# Recognition of a bacterial DUF86 protein by a helical minibinder

The binder covers a surface of a bacterial DUF86 domain-containing protein formed by a helix near the N-terminus, the end of a later helix and the C-terminal tail. Hydrophobic side chains lie among acidic and polar ones there. The minibinder has 69 residues in three helices.

Target sequence: MPLEARDPAFLFDMVQVGEKIIGYIKDENFASFIDNDLLKDAVERNLAILGETARKLSKAFKQEHPEIPWRQIIALRNVLIHEYEIINEEEICEIITRQLPELLPLLEQFMPPIPSDIDV

Starting binder: SLLKEAAKAAREAKKSPEGLKVVIEKFSAAIEEIERREGGEPKSDEEWEVLGLLKRAEYYARKLLRALQ

Folding the sequences together gives this model.
Amino acid sequence: MPLEARDPAFLFDMVQVGEKIIGYIKDENFASFIDNDLLKDAVERNLAILGETARKLSKAFKQEHPEIPWRQIIALRNVLIHEYEIINEEEICEIITRQLPELLPLLEQFMPPIPSDIDV
Amino acid sequence: SLLKEAAKAAREAKKSPEGLKVVIEKFSAAIEEIERREGGEPKSDEEWEVLGLLKRAEYYARKLLRALQ
């Protein structure tokens, strides 16, 4: 079964959090990002939320979509703790500027269609 | 159900920023009622499905609002 009952809610949570991060950084570059502690804290908090939300998605869904790097996404839960030294600022920038914008359209594809009795 | 009420509100909303803001507020309130009043999460598959559809409706309403602004 590709989606369990809870998966759509978590997929939309991931999309919303991802769009929030993209919005935070849309006018930034590497130098401006690393020099802004408030922005870094906001991005890192939302990356951790993204990882925890991805962890909550069903195992069946994640197994059916191995093209998405679920293990790497879930590991973002640790960005707020001492494992911060494992993910450097260059990697965070790559995640938020390239990988995350590429991920969101994929997640949107998995959203269930609006029931037909609503659309009309 | 909460889903049908939310969808009806979205269909009846004029495609204007003001109308969409009202609908978005209704979707957000319904989502919060499920997530906050019932101890933090749905208790059944049916409630999870309703929550997912509410979040979807809110998401697309926000997309439309942005397109109109």

All structures and binding outcomes here are computational predictions, not experimental measurements. Each design mutates the reference, the best binder so far, and is compared with it.

## 1. Position 55

Mutating K to G at position 55, in helix 3, is strongly disfavored by the calculation, and the starting binder remains the reference. K55 lies against target A9, F12 and D13 and forms a salt bridge with D13. Glycine offers neither a hydrocarbon stem nor a charge, and tends to destabilize helices. Any of these could explain why the mutant cannot be placed reliably on the target.

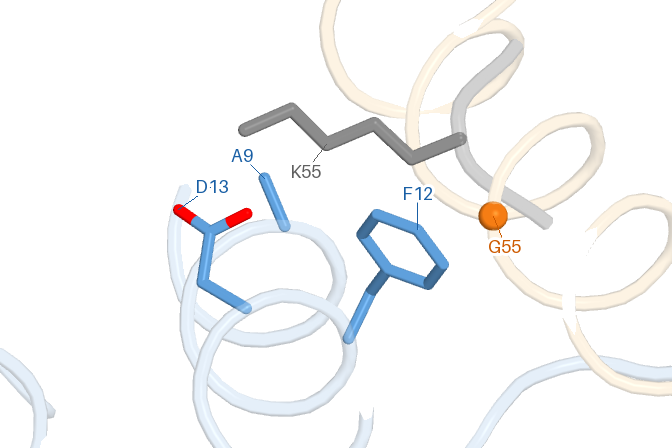
K to G at position 55 near target A9, F12 and D13, with the old side chain gray, the new one orange and target residues blue. Throughout, dashed lines are the polar contacts of just the one model drawn; only those that persist from model to model count as bonds in the text.

## 2. Positions 8, 56 and 58

This design combines K to R at position 8, R to Q at position 56 and E to R at position 58. Predicted affinity increases, and it becomes the reference.

Position 8, in helix 1, has no lasting target contact with either residue. In helix 3, Q56 keeps the contacts of R56 with target F12 and P112 and adds P115. R58 hydrogen-bonds to target Q16, which E58 only grazes. A neutral amide may suit the proline-rich tail, and arginine has a longer reach than glutamate, but no single mutation can be credited.

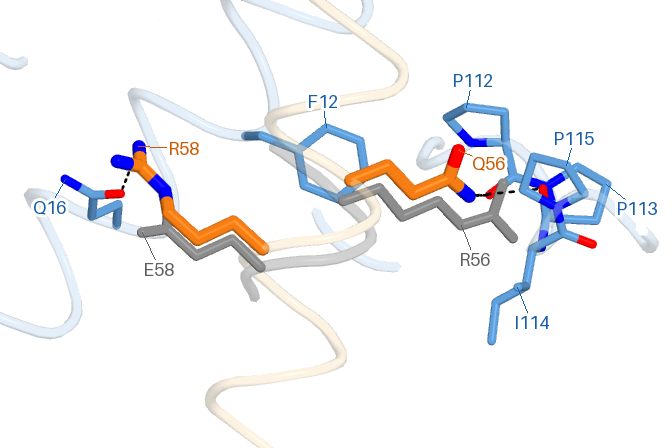
R to Q at position 56 and E to R at position 58, with target F12, Q16 and P112 to P115.

## 3. Position 34

With I to V at position 34, predicted binding is unchanged, and the reference stays. Neither side chain engages the target from this site in helix 2, so losing a methyl group apparently matters little.

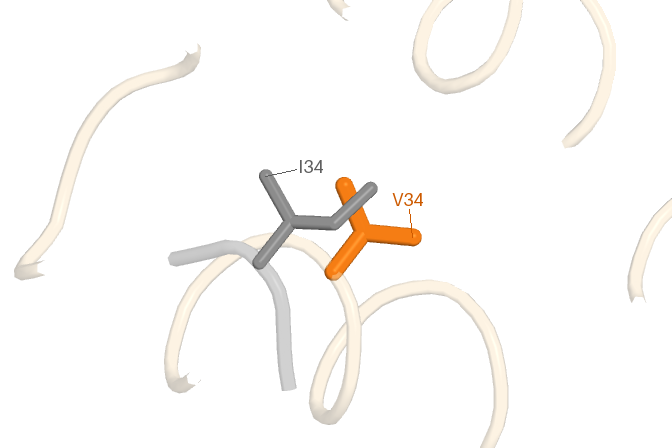
I to V at position 34, with no target residue close enough to draw.

## 4. Position 8

Changing R to I at position 8 leaves predicted affinity about the same and is not kept. Neither residue holds a contact with the target, which probably explains the indifference to charge here.

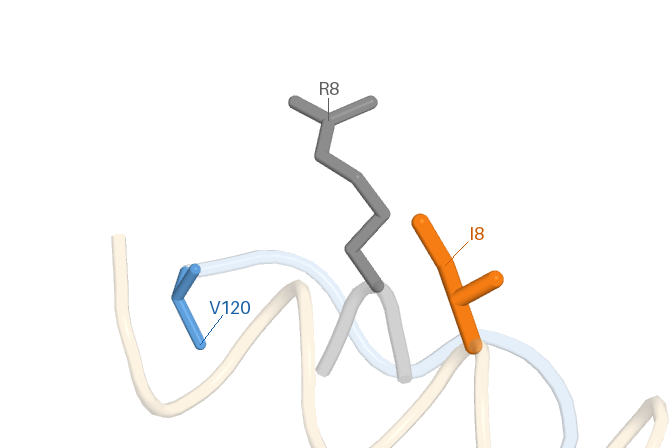
R to I at position 8, with target V120.

## 5. Position 51

The design with L to K at position 51 is predicted to bind more weakly and is set aside. L51, in helix 3, rests against target A9, a contact that lysine loses. The methyl group of alanine is likely a better partner for leucine than for a flexible, charged residue. Elsewhere, binder E41 gains a salt bridge with target K56 and binder E35 leaves the like-charged target D13, evidently without making up the loss.

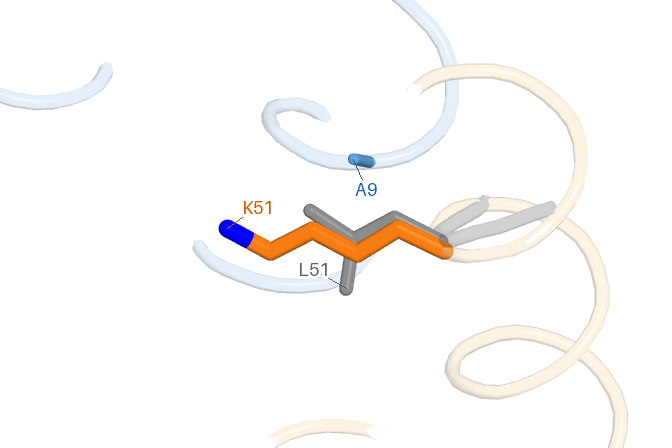
L to K at position 51, with target A9.

## 6. Position 4

Mutating K to W at position 4 has no clear effect on predicted binding, so the reference stands. K4, in helix 1, touches the target's last residue, V120. Tryptophan, despite its size, makes no persistent contact, suggesting that the lysine contact contributes little.

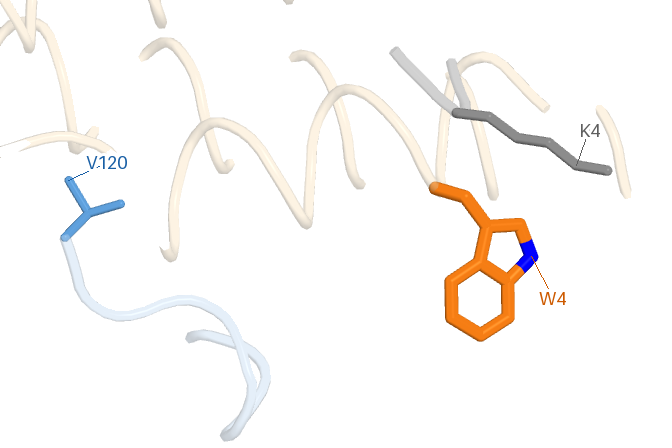
K to W at position 4, with target V120.

## 7. Position 57

The calculation is indifferent to A to E at position 57, which is not carried forward. A57, in helix 3, only brushes target I118, whereas glutamate lies against it. Any benefit may be offset by bringing a carboxylate near a hydrophobic side chain.

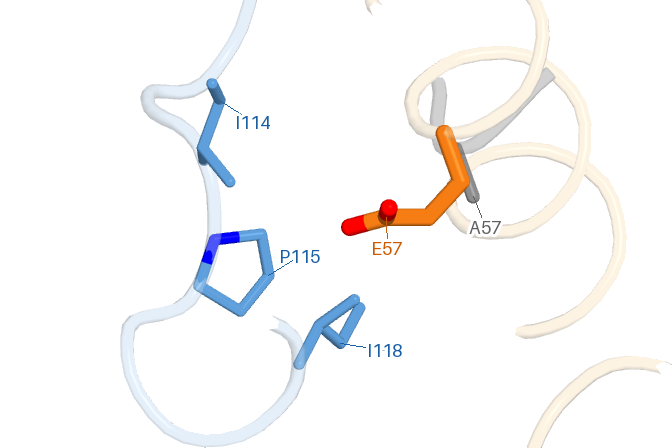
A to E at position 57, with target I114, P115 and I118.

## 8. Positions 48, 58 and 60

Three mutations in helix 3 come together: W to F at position 48, R to W at position 58 and Y to M at position 60. Predicted binding is greatly reduced, and the reference is retained.

In the reference, W48 covers target A5, R6, A9 and F10, R58 hydrogen-bonds to target Q16, and Y60 meets target I114. The mutant has no dependable binding geometry. A smaller ring at 48, a lost polar partner at 58 or a lost ring at 60 could each contribute.

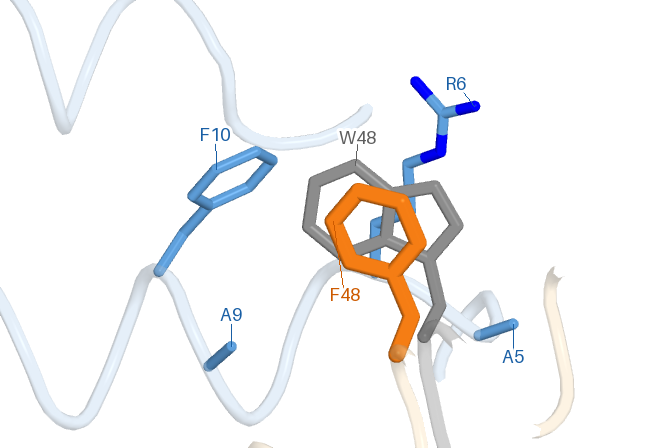
W to F at position 48, with target A5, R6, A9 and F10.

## 9. Position 21

Predicted affinity holds level with K to R at position 21, and the reference stays. The exchange preserves the charge at a helix 2 site where neither residue engages the target.

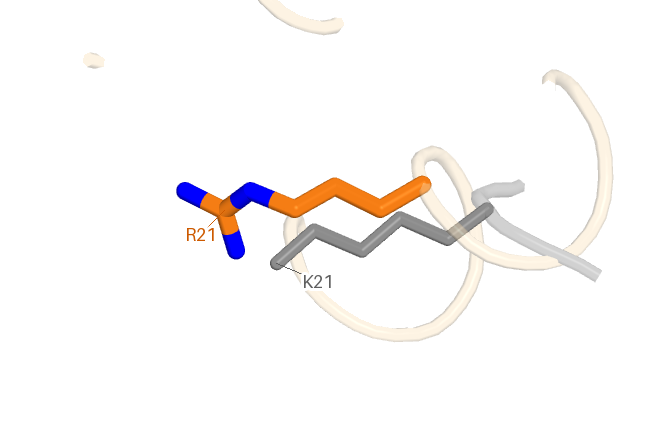
K to R at position 21, with no target residue close enough to draw.

## 10. Position 4

With K to L at position 4, predicted binding is essentially unchanged, and lysine is kept. Like tryptophan, leucine gives up the contact with target V120 at no evident cost. Hydrophobicity alone seems insufficient to engage the tail from here.

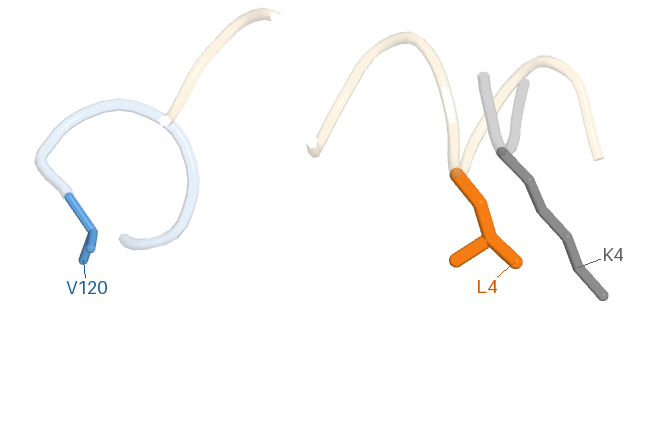
K to L at position 4, with target V120.

## 11. Position 7

The mutation A to V at position 7 is neither favored nor disfavored by the calculation and is not adopted. A7, in helix 1, has only marginal contact with target I118 and V120, and the larger valine establishes no lasting one.

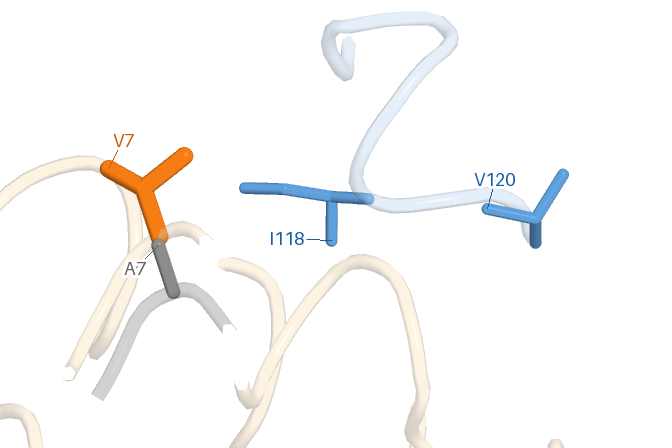
A to V at position 7, with target I118 and V120.

## 12. Position 48

On mutating W to D at position 48, predicted affinity decreases sharply, so tryptophan stays. Aspartate still touches target A5 and R6 and even forms a salt bridge with R6, but loses target A9 and F10. An ion pair that competes with water appears to be a poor exchange for the broad nonpolar face of an indole ring.

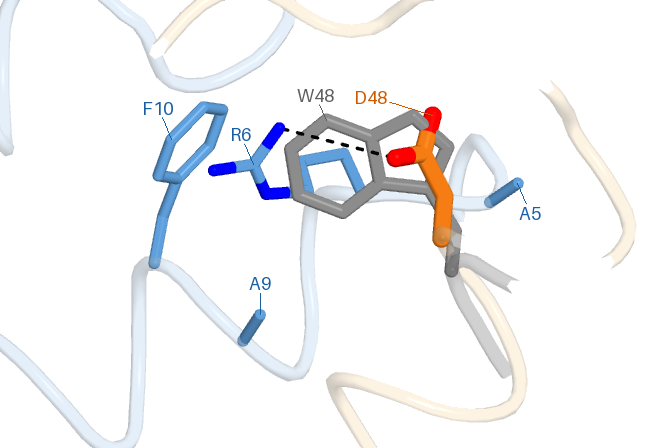
W to D at position 48, with target A5, R6, A9 and F10.

## 13. Position 64

The design with L to R at position 64 is predicted to bind more tightly and becomes the reference. L64, late in helix 3, has no regular target partner. Arginine lies along target V120 and hydrogen-bonds to its backbone.

Binder A7, A10 and L20 also gain contacts with target D117, I118 and V120, respectively, while binder Y59 loses target M111. A plausible reading is that arginine secures the end of the tail, letting it settle against the binder.

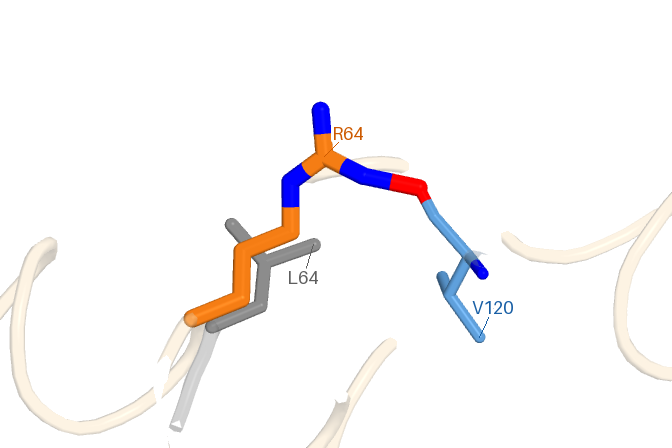
L to R at position 64, with target V120.

## 14. Position 59

Predicted binding is improved by Y to L at position 59, making this design the reference. Y59, in helix 3, contacts target F12, V15 and E108, with a hydrogen bond to E108. Leucine keeps V15, gives up the others and adds target Q16.

Binder R62 now meets target Q16, binder K63 forms a salt bridge with target E19, and binder K15 reaches target V120. Binder R58 loses its hydrogen bond to Q16, and binder E49 leaves target A5. The smaller side chain may let the helix reseat, outweighing these losses.

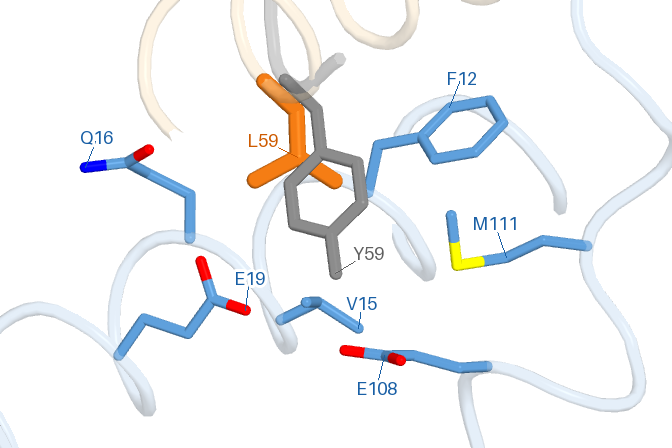
Y to L at position 59, with target F12, V15, Q16, E19, E108 and M111.

## 15. Position 3

Mutating L to E at position 3 greatly lowers predicted affinity, and the reference stands. L3, in helix 1, only skims target I118, and glutamate has no lasting contact, so the direct change hardly explains the result.

Binder A7, A10 and K15 lose their hold on the tail, although binder K14 gains target V120 and binder L59 gains target M111. The new charge might disturb the binder's own packing or repel the acidic tail.

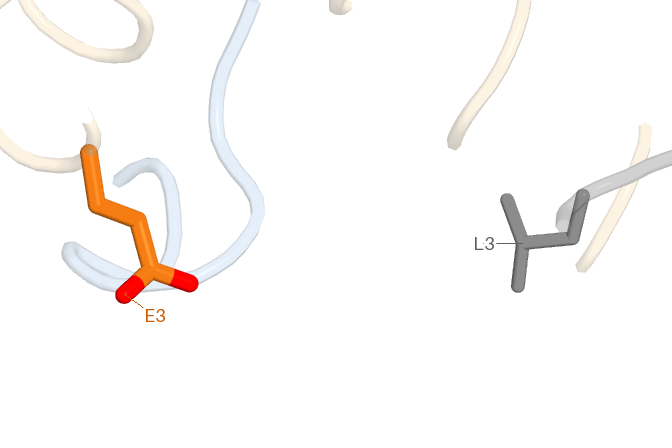
L to E at position 3, with the old binder laid onto the new pose and no target residue close enough to draw.

## 16. Position 64

The mutation R to L at position 64 is heavily disfavored by the calculation, so arginine is retained. Leucine loses both the side-chain contact and the backbone hydrogen bond with target V120. Binder A7, A10 and L20 give up the tail contacts gained in design 13, while binder L59 picks up target M111. This reversal supports the inference that R64 anchors the tail.

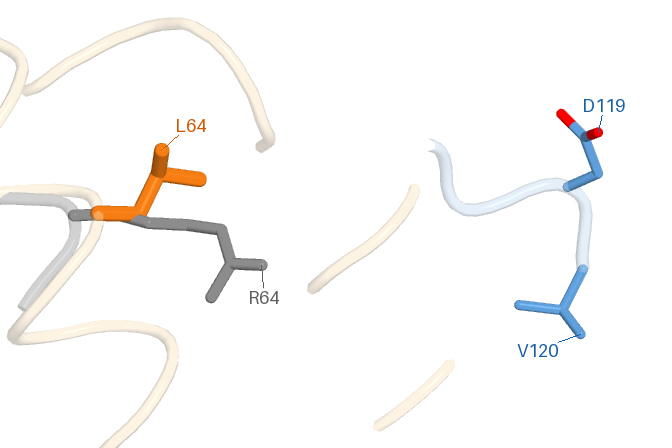
R to L at position 64, with target D119 and V120.

## What the predictions favor

The best binder is design 14, which carries R8, Q56, R58, L59 and R64. It is predicted to bind far more tightly than the starting sequence, with a confidently modelled interface.

Final binder: SLLKEAARAAREAKKSPEGLKVVIEKFSAAIEEIERREGGEPKSDEEWEVLGLLKQARLYARKRLRALQ

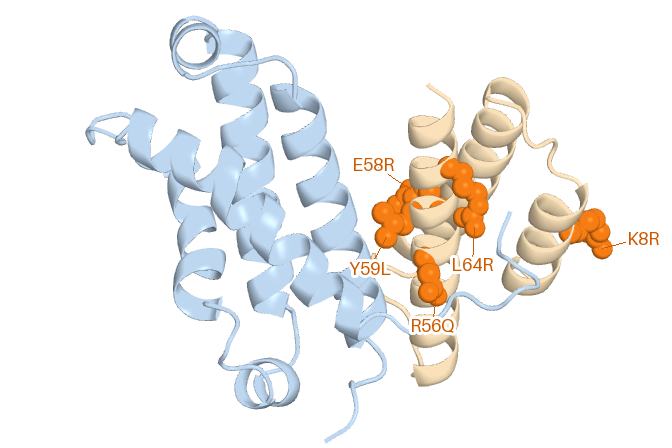
The final complex, with the target pale blue, the binder pale orange and the side chains that differ from the start as orange spheres.

Helix 3 carries most of the modelled interface. Against the target's N-terminal helix, the predictions favor a broad aromatic at position 48, a hydrophobic residue at 51, lysine at 55 opposite target D13, and leucine over tyrosine at 59. Binder R62 hydrogen-bonds to target Q16, while binder K63 and R66 pair with target E19, and K63 also with target E108, though these positions are not mutated.

At the tail, the predictions favor a long, basic hydrogen-bond donor at position 64 to hold target V120. Binder Q56 bonds to the backbone of target P112, and binder A10, L20, L53 and Y60 help provide a nonpolar bed for the tail.

The mutations tried at positions 4, 7, 21, 34 and 57, and isoleucine at 8, make little predicted difference. The calculations argue against glycine at 55, leucine at 64, and charged residues in place of the binder's hydrophobic L3, W48 or L51, even where a new salt bridge forms.